Client: A proline sits in a cysteine-bearing loop at this site on my target, a bacterial CHY-type domain-containing protein. What suits that surface in an antibody Fv?

Target: MRIYGSTTDDATRCVHYATALDIVAIKFRCCGRYYPCYQCHAEGETHPAVRWPAAEWSERAILCGECRTELTITAYRQTTSCPACGAAFNERCGLHAHLYFEVPEPAPEPTPEPATAPPEGIRE

Starting Fv: VH: QVQLVQSGAEVKKPGASVKVSCKASGYTFTDYFMHWVRQAPGQGLEWMGYIDPKRGKTKYNEKFKGKATMTSDTSASTAYMELSSLRSDDTAVYYCARIYSGTQIAFGYWGQGTTVTVSS VL: DIVMTQSPSTLSASVGDRVTITCKASQSIVDLLAWYQQKPGKAPKLLISDASTLQSGVPSRFSGSGSGTEFTLTISSLQPDDFATYFCQQTFSSSKTFGQGTKLEIK

Structure prediction before any mutation:
Amino acid sequence: MRIYGSTTDDATRCVHYATALDIVAIKFRCCGRYYPCYQCHAEGETHPAVRWPAAEWSERAILCGECRTELTITAYRQTTSCPACGAAFNERCGLHAHLYFEVPEPAPEPTPEPATAPPEGIRE
Amino acid sequence: QVQLVQSGAEVKKPGASVKVSCKASGYTFTDYFMHWVRQAPGQGLEWMGYIDPKRGKTKYNEKFKGKATMTSDTSASTAYMELSSLRSDDTAVYYCARIYSGTQIAFGYWGQGTTVTVSS
Amino acid sequence: DIVMTQSPSTLSASVGDRVTITCKASQSIVDLLAWYQQKPGKAPKLLISDASTLQSGVPSRFSGSGSGTEFTLTISSLQPDDFATYFCQQTFSSSKTFGQGTKLEIK
């Protein structure tokens, strides 16, 4: 299996994300290629990234760089470590889920009062 | 075809050690971890740990830390598990096992098992 | 550790019967559950992965269902070859754990 992008080791770390916990590569829906992060895809491809719709989260689109096991998006989003090998995942990757998967928009800020509509959150 | 062939039965006295081998064929040995599973007589299955033959990394079930040592020889496509300071309750069948595939992580391939008997 | 509890521990049945074995996990394991068949003196044989995916070469009378914490293995019409011990295994955690087994015997 080939991992595309600017990888720095065999555990799918890249020039953008190289901490001990940055061991996940993601298959991009638009091209079917594994990249370590969305920036690696943006730098390596001429097409825009396309997010995985929720109806397709049974697809095996998550690669553990430590053991090369492929996970469904559904399983990945419910785990904090690899089911096969136990390697811990970077929990802050959940903050970037919106780059890869069609997730609901963030809730509005809870408390502007009165007369001003709350700003919408960032797109997720 | 993927095949895991284990070494033969062993009879040992308490305090000895034993090294069980598991020779793999039909796939690239370094592409998959090798797992070890114990079954005491008339009992269920217990996962003992794994070795990553590509990196030499191991993970042990806490119950077997200090008891089991897992190694491999990539040139011989063979995994090993050594049990130290044997006691009678180490009497069991020991299996090597591999996940079915990178997309199905259940154990699809098993060695035939190695019976280790510890008696005085 | 995730505790896997099978029921029943022993099941007596006749050829042609529909049998169901259950497996309960101490926490949600999504659908990451496998079923194995083991005959005396033999290694376990994988029947089902990911709760419901039938392994190649396994007869279609075997089926699995469930998600979260409760799972079932069903044999729709029991055959003589099916008398064995059955184990479930969670594949959610790398610290693998198995159910205690269900022995399926001829009535």

Consultant: That is target Pro83, between Cys82 and Cys85. Every structure and outcome here is computed, and none is measured. Numbering runs sequentially along each chain, and each mutant is compared with the template, the best design so far.

Client: What about heavy-chain Arg55Lys with light-chain Phe92Leu?

Consultant: The arginine hydrogen-bonds to the backbone of target Glu66, and the phenylalanine rests on target Thr79. This mutant scores far below the template. It has no reliable placement on the target, so although both mutations are conservative, lost reach or ring surface may matter.

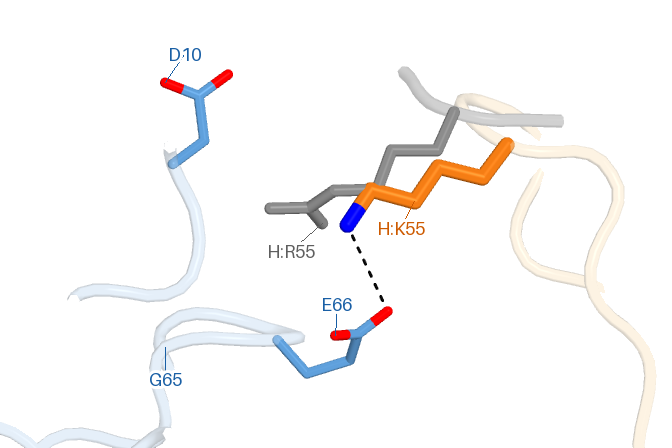
Heavy-chain Arg55Lys near target Asp10, Gly65 and Glu66, with the old side chain gray, the new orange and the target blue. Here and below, any dashes link polar atoms that lie close in one sampled model; the text follows the consensus of the predictions, so the two can differ.

Client: And heavy-chain Asp52Tyr with Gly102Leu?

Consultant: The aspartate has no lasting contact, while the glycine pairs backbones with target Glu70. The modelled interface improves greatly, and both mutations enter the template. Leucine keeps that bond and lies against target Arg68 and Thr69, while tyrosine grazes target Glu66. Covering the target strand plausibly helps, though neither mutation is tested alone.

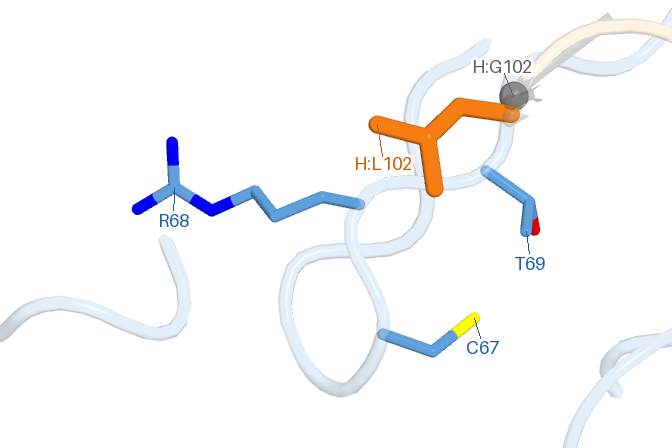
Heavy-chain Gly102Leu beside target Cys67, Arg68 and Thr69.

Client: How do light-chain Val30Asn and Phe92His fare?

Consultant: Both original residues touch target Gln78, and the phenylalanine also meets Thr79. The mutant is a far poorer predicted binder. Its position is too uncertain to assign contacts, but this patch may prefer nonpolar partners.

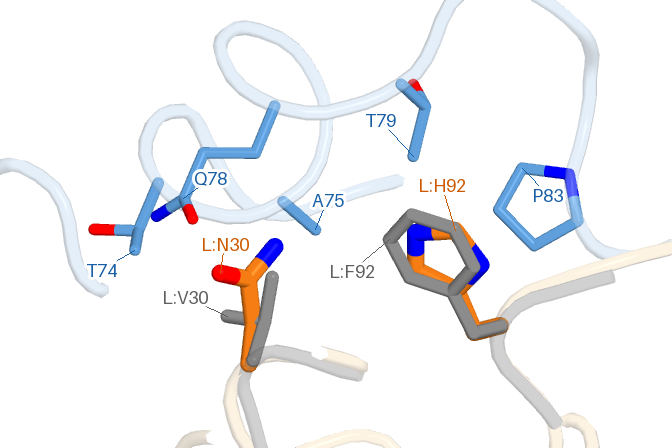
Light-chain Val30Asn and Phe92His, overlaid on the template's pose, near target Gln78 and Thr79.

Client: What of light-chain Val30Ile with Lys96Pro?

Consultant: The valine contacts target Gln78, and the lysine hydrogen-bonds to the backbone of target Pro83. The pair is predicted to destabilize the complex severely. Isoleucine adds target Ala75, but the new proline makes no stable contact, and light-chain Phe92 leaves Gln78. Proline cannot donate lysine's hydrogen bond, a likely cost.

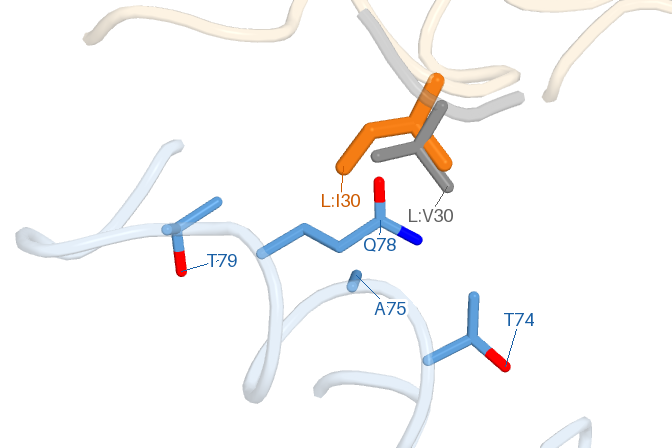
Light-chain Val30Ile near target Ala75 and Gln78.

Client: Heavy-chain Ile105Met with light-chain Phe92Ser?

Consultant: The isoleucine nestles among target Thr69, Pro83 and Ala84, and the phenylalanine covers target Gln78 and Thr79. The modelled interface deteriorates sharply, and no dependable arrangement emerges. Flexible methionine may fit less snugly, while serine offers little packing surface.

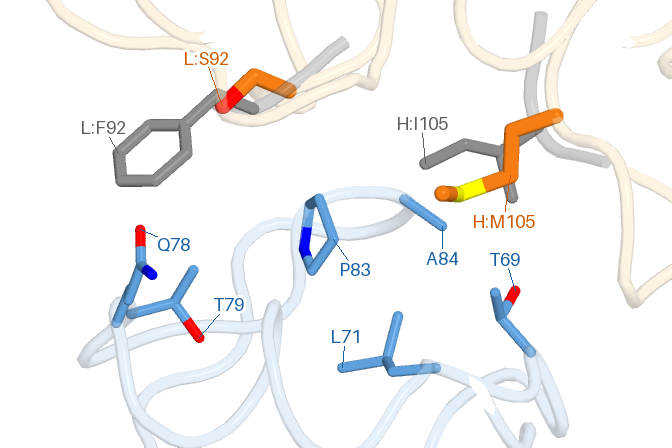
Heavy-chain Ile105Met and light-chain Phe92Ser around target Thr69, Thr79, Pro83 and Ala84.

Client: Suppose we take heavy-chain Tyr52Asn and light-chain Ser94Ala?

Consultant: The tyrosine only brushes target Glu66; the serine pairs backbones with target Pro83 and touches Cys85. This mutant is predicted to bind more tightly and becomes the template. Those contacts all persist, so they don't explain the gain, though alanine's methyl group may suit the target cysteine.

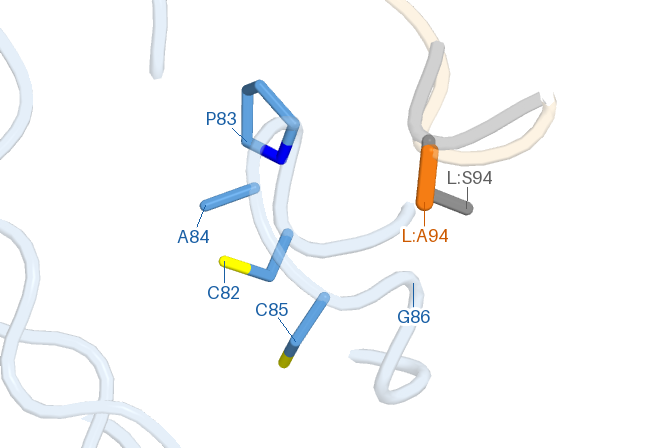
Light-chain Ser94Ala beside target Pro83 and Cys85.

Client: And heavy-chain Tyr50Asn with Leu102Tyr?

Consultant: The original tyrosine leans on target Cys85 and bonds to its backbone; the leucine covers target Arg68 and Thr69 and bonds to Glu70. The mutant scores below the template. The new tyrosine preserves leucine's contacts, but asparagine retains only the hydrogen bond, and light-chain Ala94 loses target Pro83 and Cys85. A looser hold on that loop is the probable cause.

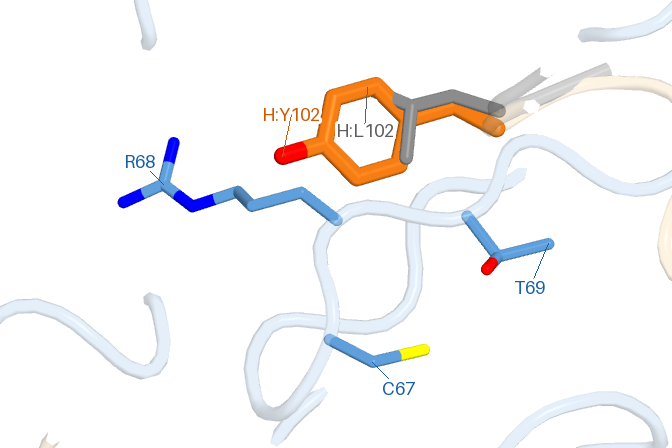
Heavy-chain Leu102Tyr against target Arg68 and Thr69.

Client: What happens with heavy-chain Phe33Ile and Leu102Phe?

Consultant: Heavy-chain Phe33 spans target Cys67 and Cys85, and the leucine lies along the target strand. The mutant scores about level with the template, which stays. Isoleucine reaches only Cys85, while the strand contacts survive. Heavy-chain Lys54 and Arg55 gain salt bridges to target Asp10, but that lysine also nears positively charged target Arg68, so gains and losses may cancel.

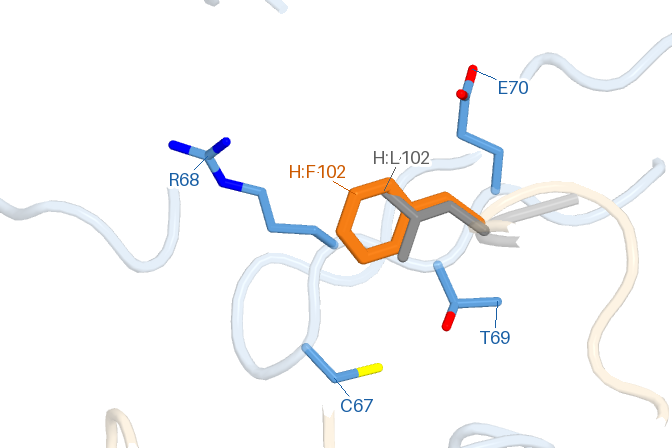
Heavy-chain Leu102Phe alongside target Arg68, Thr69 and Glu70.

Client: Heavy-chain Phe33Met with light-chain Asp50Thr?

Consultant: The phenylalanine touches those same cysteines, and the aspartate forms a salt bridge with target Arg60. Predicted binding is essentially unchanged, and the template stands. Methionine keeps only target Cys85, and threonine scarcely reaches Arg60. Heavy-chain Arg55 perhaps compensates by bonding to the backbones of target Gly65 and Glu66.

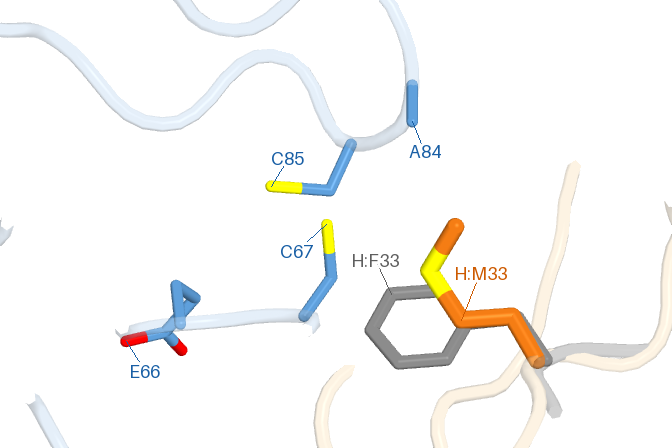
Heavy-chain Phe33Met near target Cys67 and Cys85.

Client: How about light-chain Thr91Val and Phe92His?

Consultant: The threonine skims target Pro83, and the phenylalanine sits over target Gln78 and Thr79. This mutant is predicted to bind far more weakly. Valine remains marginal, histidine touches Thr79 and bonds to Gln78's backbone, and light-chain Ala94 loses its bond to Pro83. Either mutation might shift this light-chain loop.

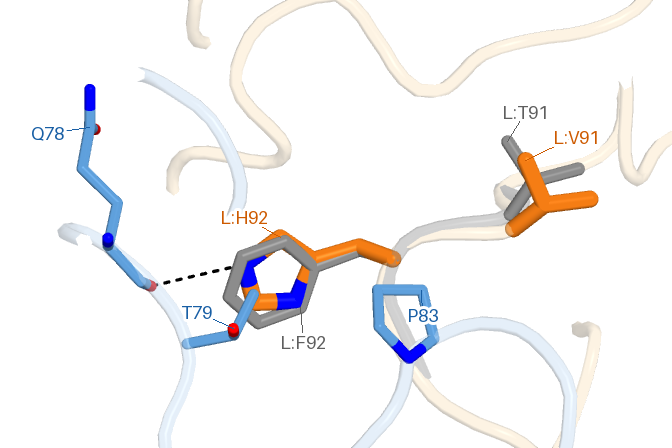
Light-chain Thr91Val and Phe92His by target Gln78, Thr79 and Pro83.

Client: And heavy-chain Thr103Glu with Ile105Gln?

Consultant: The threonine contacts target Arg60 and Glu70, with a backbone hydrogen bond to the former; the isoleucine links target Thr69 with Pro83 and Ala84. The mutant scores far below the template, without a trustworthy docking position. Glutamate may repel Glu70, and glutamine may be too polar for isoleucine's niche.

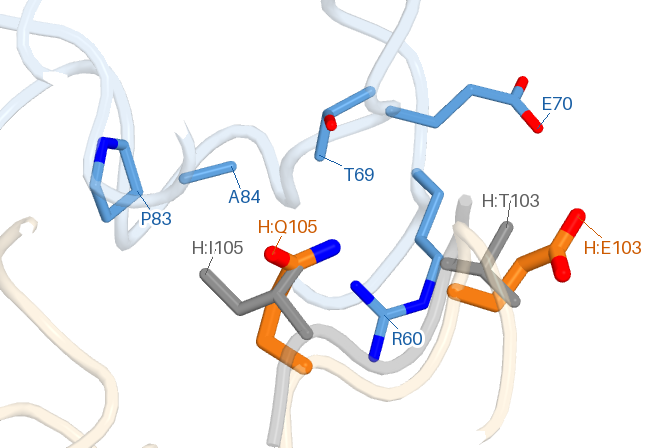
Heavy-chain Thr103Glu and Ile105Gln among target Arg60, Thr69, Glu70 and Pro83.

Client: What about heavy-chain Leu102Thr with light-chain Val30Ala?

Consultant: The leucine covers target Arg68 and Thr69, and the valine meets target Gln78. The modelled interface deteriorates. Alanine still reaches Gln78, light-chain Leu32 gains target Ala75, and threonine keeps Arg68 and the Glu70 bond. However, Thr69 loses both heavy-chain residues 102 and 105, suggesting that threonine is too short.

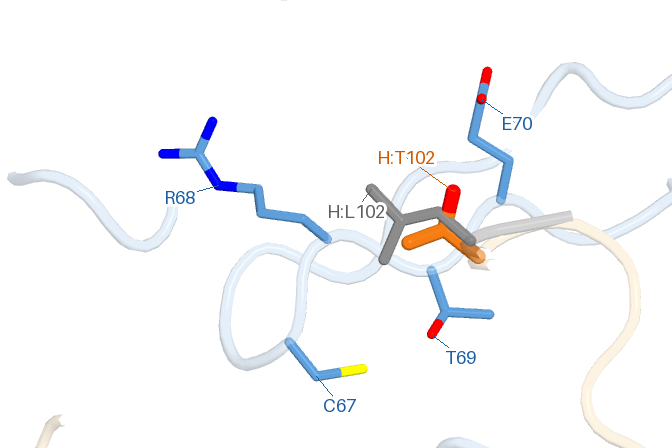
Heavy-chain Leu102Thr beside target Arg68, Thr69 and Glu70.

Client: Heavy-chain Phe33Ile together with Asn52Tyr?

Consultant: The phenylalanine contacts target Cys67 and Cys85, while the asparagine hardly meets target Glu66. The combination is predicted to stabilize the complex and becomes the template. Isoleucine keeps Cys85, and tyrosine takes over Cys67 and bonds to Glu66's backbone. Heavy-chain Arg55 adds bonds to the target backbone at Gly65 and Glu66, although heavy-chain Lys54 approaches target Arg68. The smaller isoleucine may make room for tyrosine, which had only a glancing contact alongside phenylalanine.

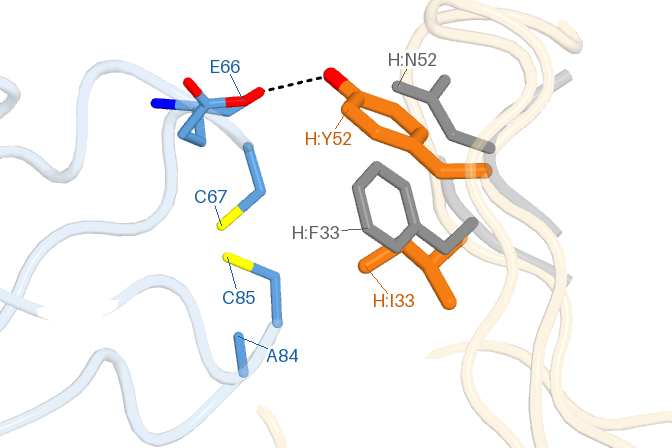
Heavy-chain Phe33Ile and Asn52Tyr near target Glu66, Cys67 and Cys85.

Client: How does heavy-chain Lys57Arg with light-chain Ser93Arg do?

Consultant: The lysine lightly touches target Cys85 and Ala87, as the serine does target Pro83. This is a comparable predicted binder, so the template is retained. The heavy-chain arginine bonds to Cys85's backbone and rests on Ala87; the light-chain one grazes target Thr79 and Pro83. The added contacts bring no evident benefit.

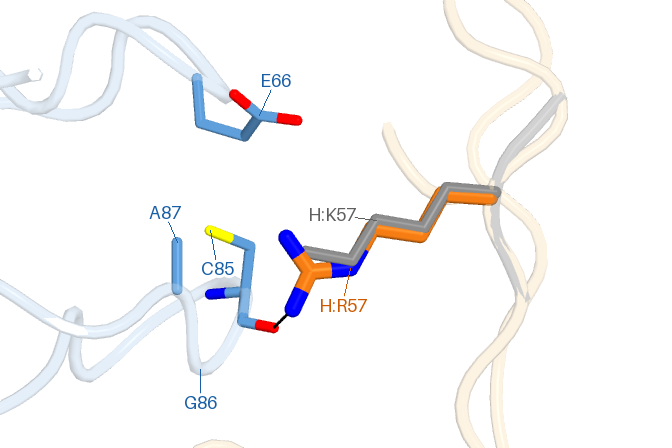
Heavy-chain Lys57Arg near target Cys85 and Ala87.

Client: And heavy-chain Leu102Gly with light-chain Phe92Ile?

Consultant: The leucine lies on target Arg68 and Thr69, and the phenylalanine on target Thr79. The mutant is a poorer predicted binder. The new isoleucine retains Thr79, and heavy-chain Lys57 gains a bond to target Cys85. But glycine keeps only the target Glu70 bond, and heavy-chain Ile105 loses target Thr69 and Ala84, so leucine may also brace its neighbor.

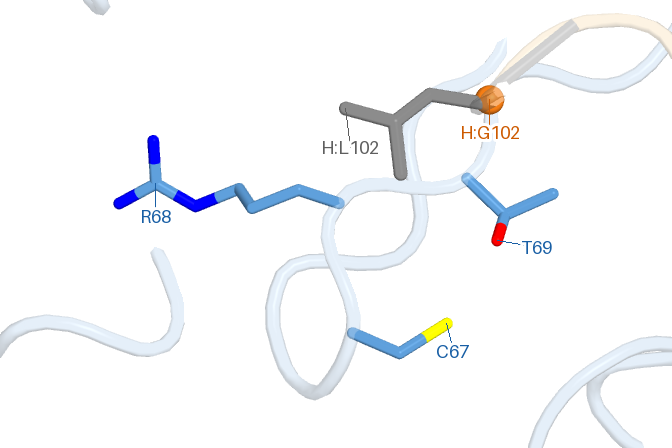
Heavy-chain Leu102Gly beside target Cys67, Arg68 and Thr69.

Client: Which design ranks highest overall?

Consultant: The one carrying heavy-chain Phe33Ile, Asp52Tyr and Gly102Leu with light-chain Ser94Ala. It scores far above the start, and its interface is confidently modelled.

Its sequence: VH: QVQLVQSGAEVKKPGASVKVSCKASGYTFTDYIMHWVRQAPGQGLEWMGYIYPKRGKTKYNEKFKGKATMTSDTSASTAYMELSSLRSDDTAVYYCARIYSLTQIAFGYWGQGTTVTVSS VL: DIVMTQSPSTLSASVGDRVTITCKASQSIVDLLAWYQQKPGKAPKLLISDASTLQSGVPSRFSGSGSGTEFTLTISSLQPDDFATYFCQQTFSASKTFGQGTKLEIK

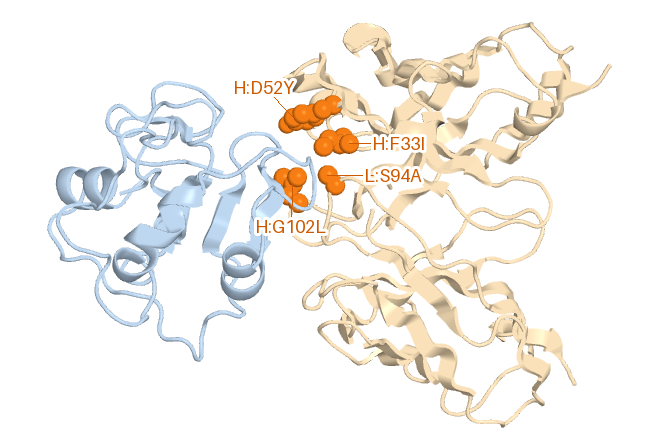
The final complex, with the target pale blue, the binder pale orange and side chains differing from the start as orange spheres.

Client: So what does this target want?

Consultant: The predictions favor nonpolar packing surrounded by hydrogen bonds to the target's backbone. Along the target's Arg68 to Glu70 strand, they favor a large hydrophobic side chain such as leucine at heavy-chain 102, with heavy-chain Thr103 and Ile105 retained. Around target Cys67 and Cys85, heavy-chain Ile33, Tyr50 and Tyr52 work together, while heavy-chain Arg55 forms salt bridges with target Asp10 and Glu66. Light-chain Ala94 and Lys96 bond to target Pro83, and light-chain Val30 and Phe92 cover target Gln78 and Thr79. Light-chain Asp50's salt bridge appears more negotiable.

The predictions discourage small residues at heavy-chain 102, proline at light-chain 96, and replacing heavy-chain Ile105 or light-chain Phe92. Every mutant lacking that phenylalanine scores below its template, but because the mutations come in pairs, each single-position preference remains an inference.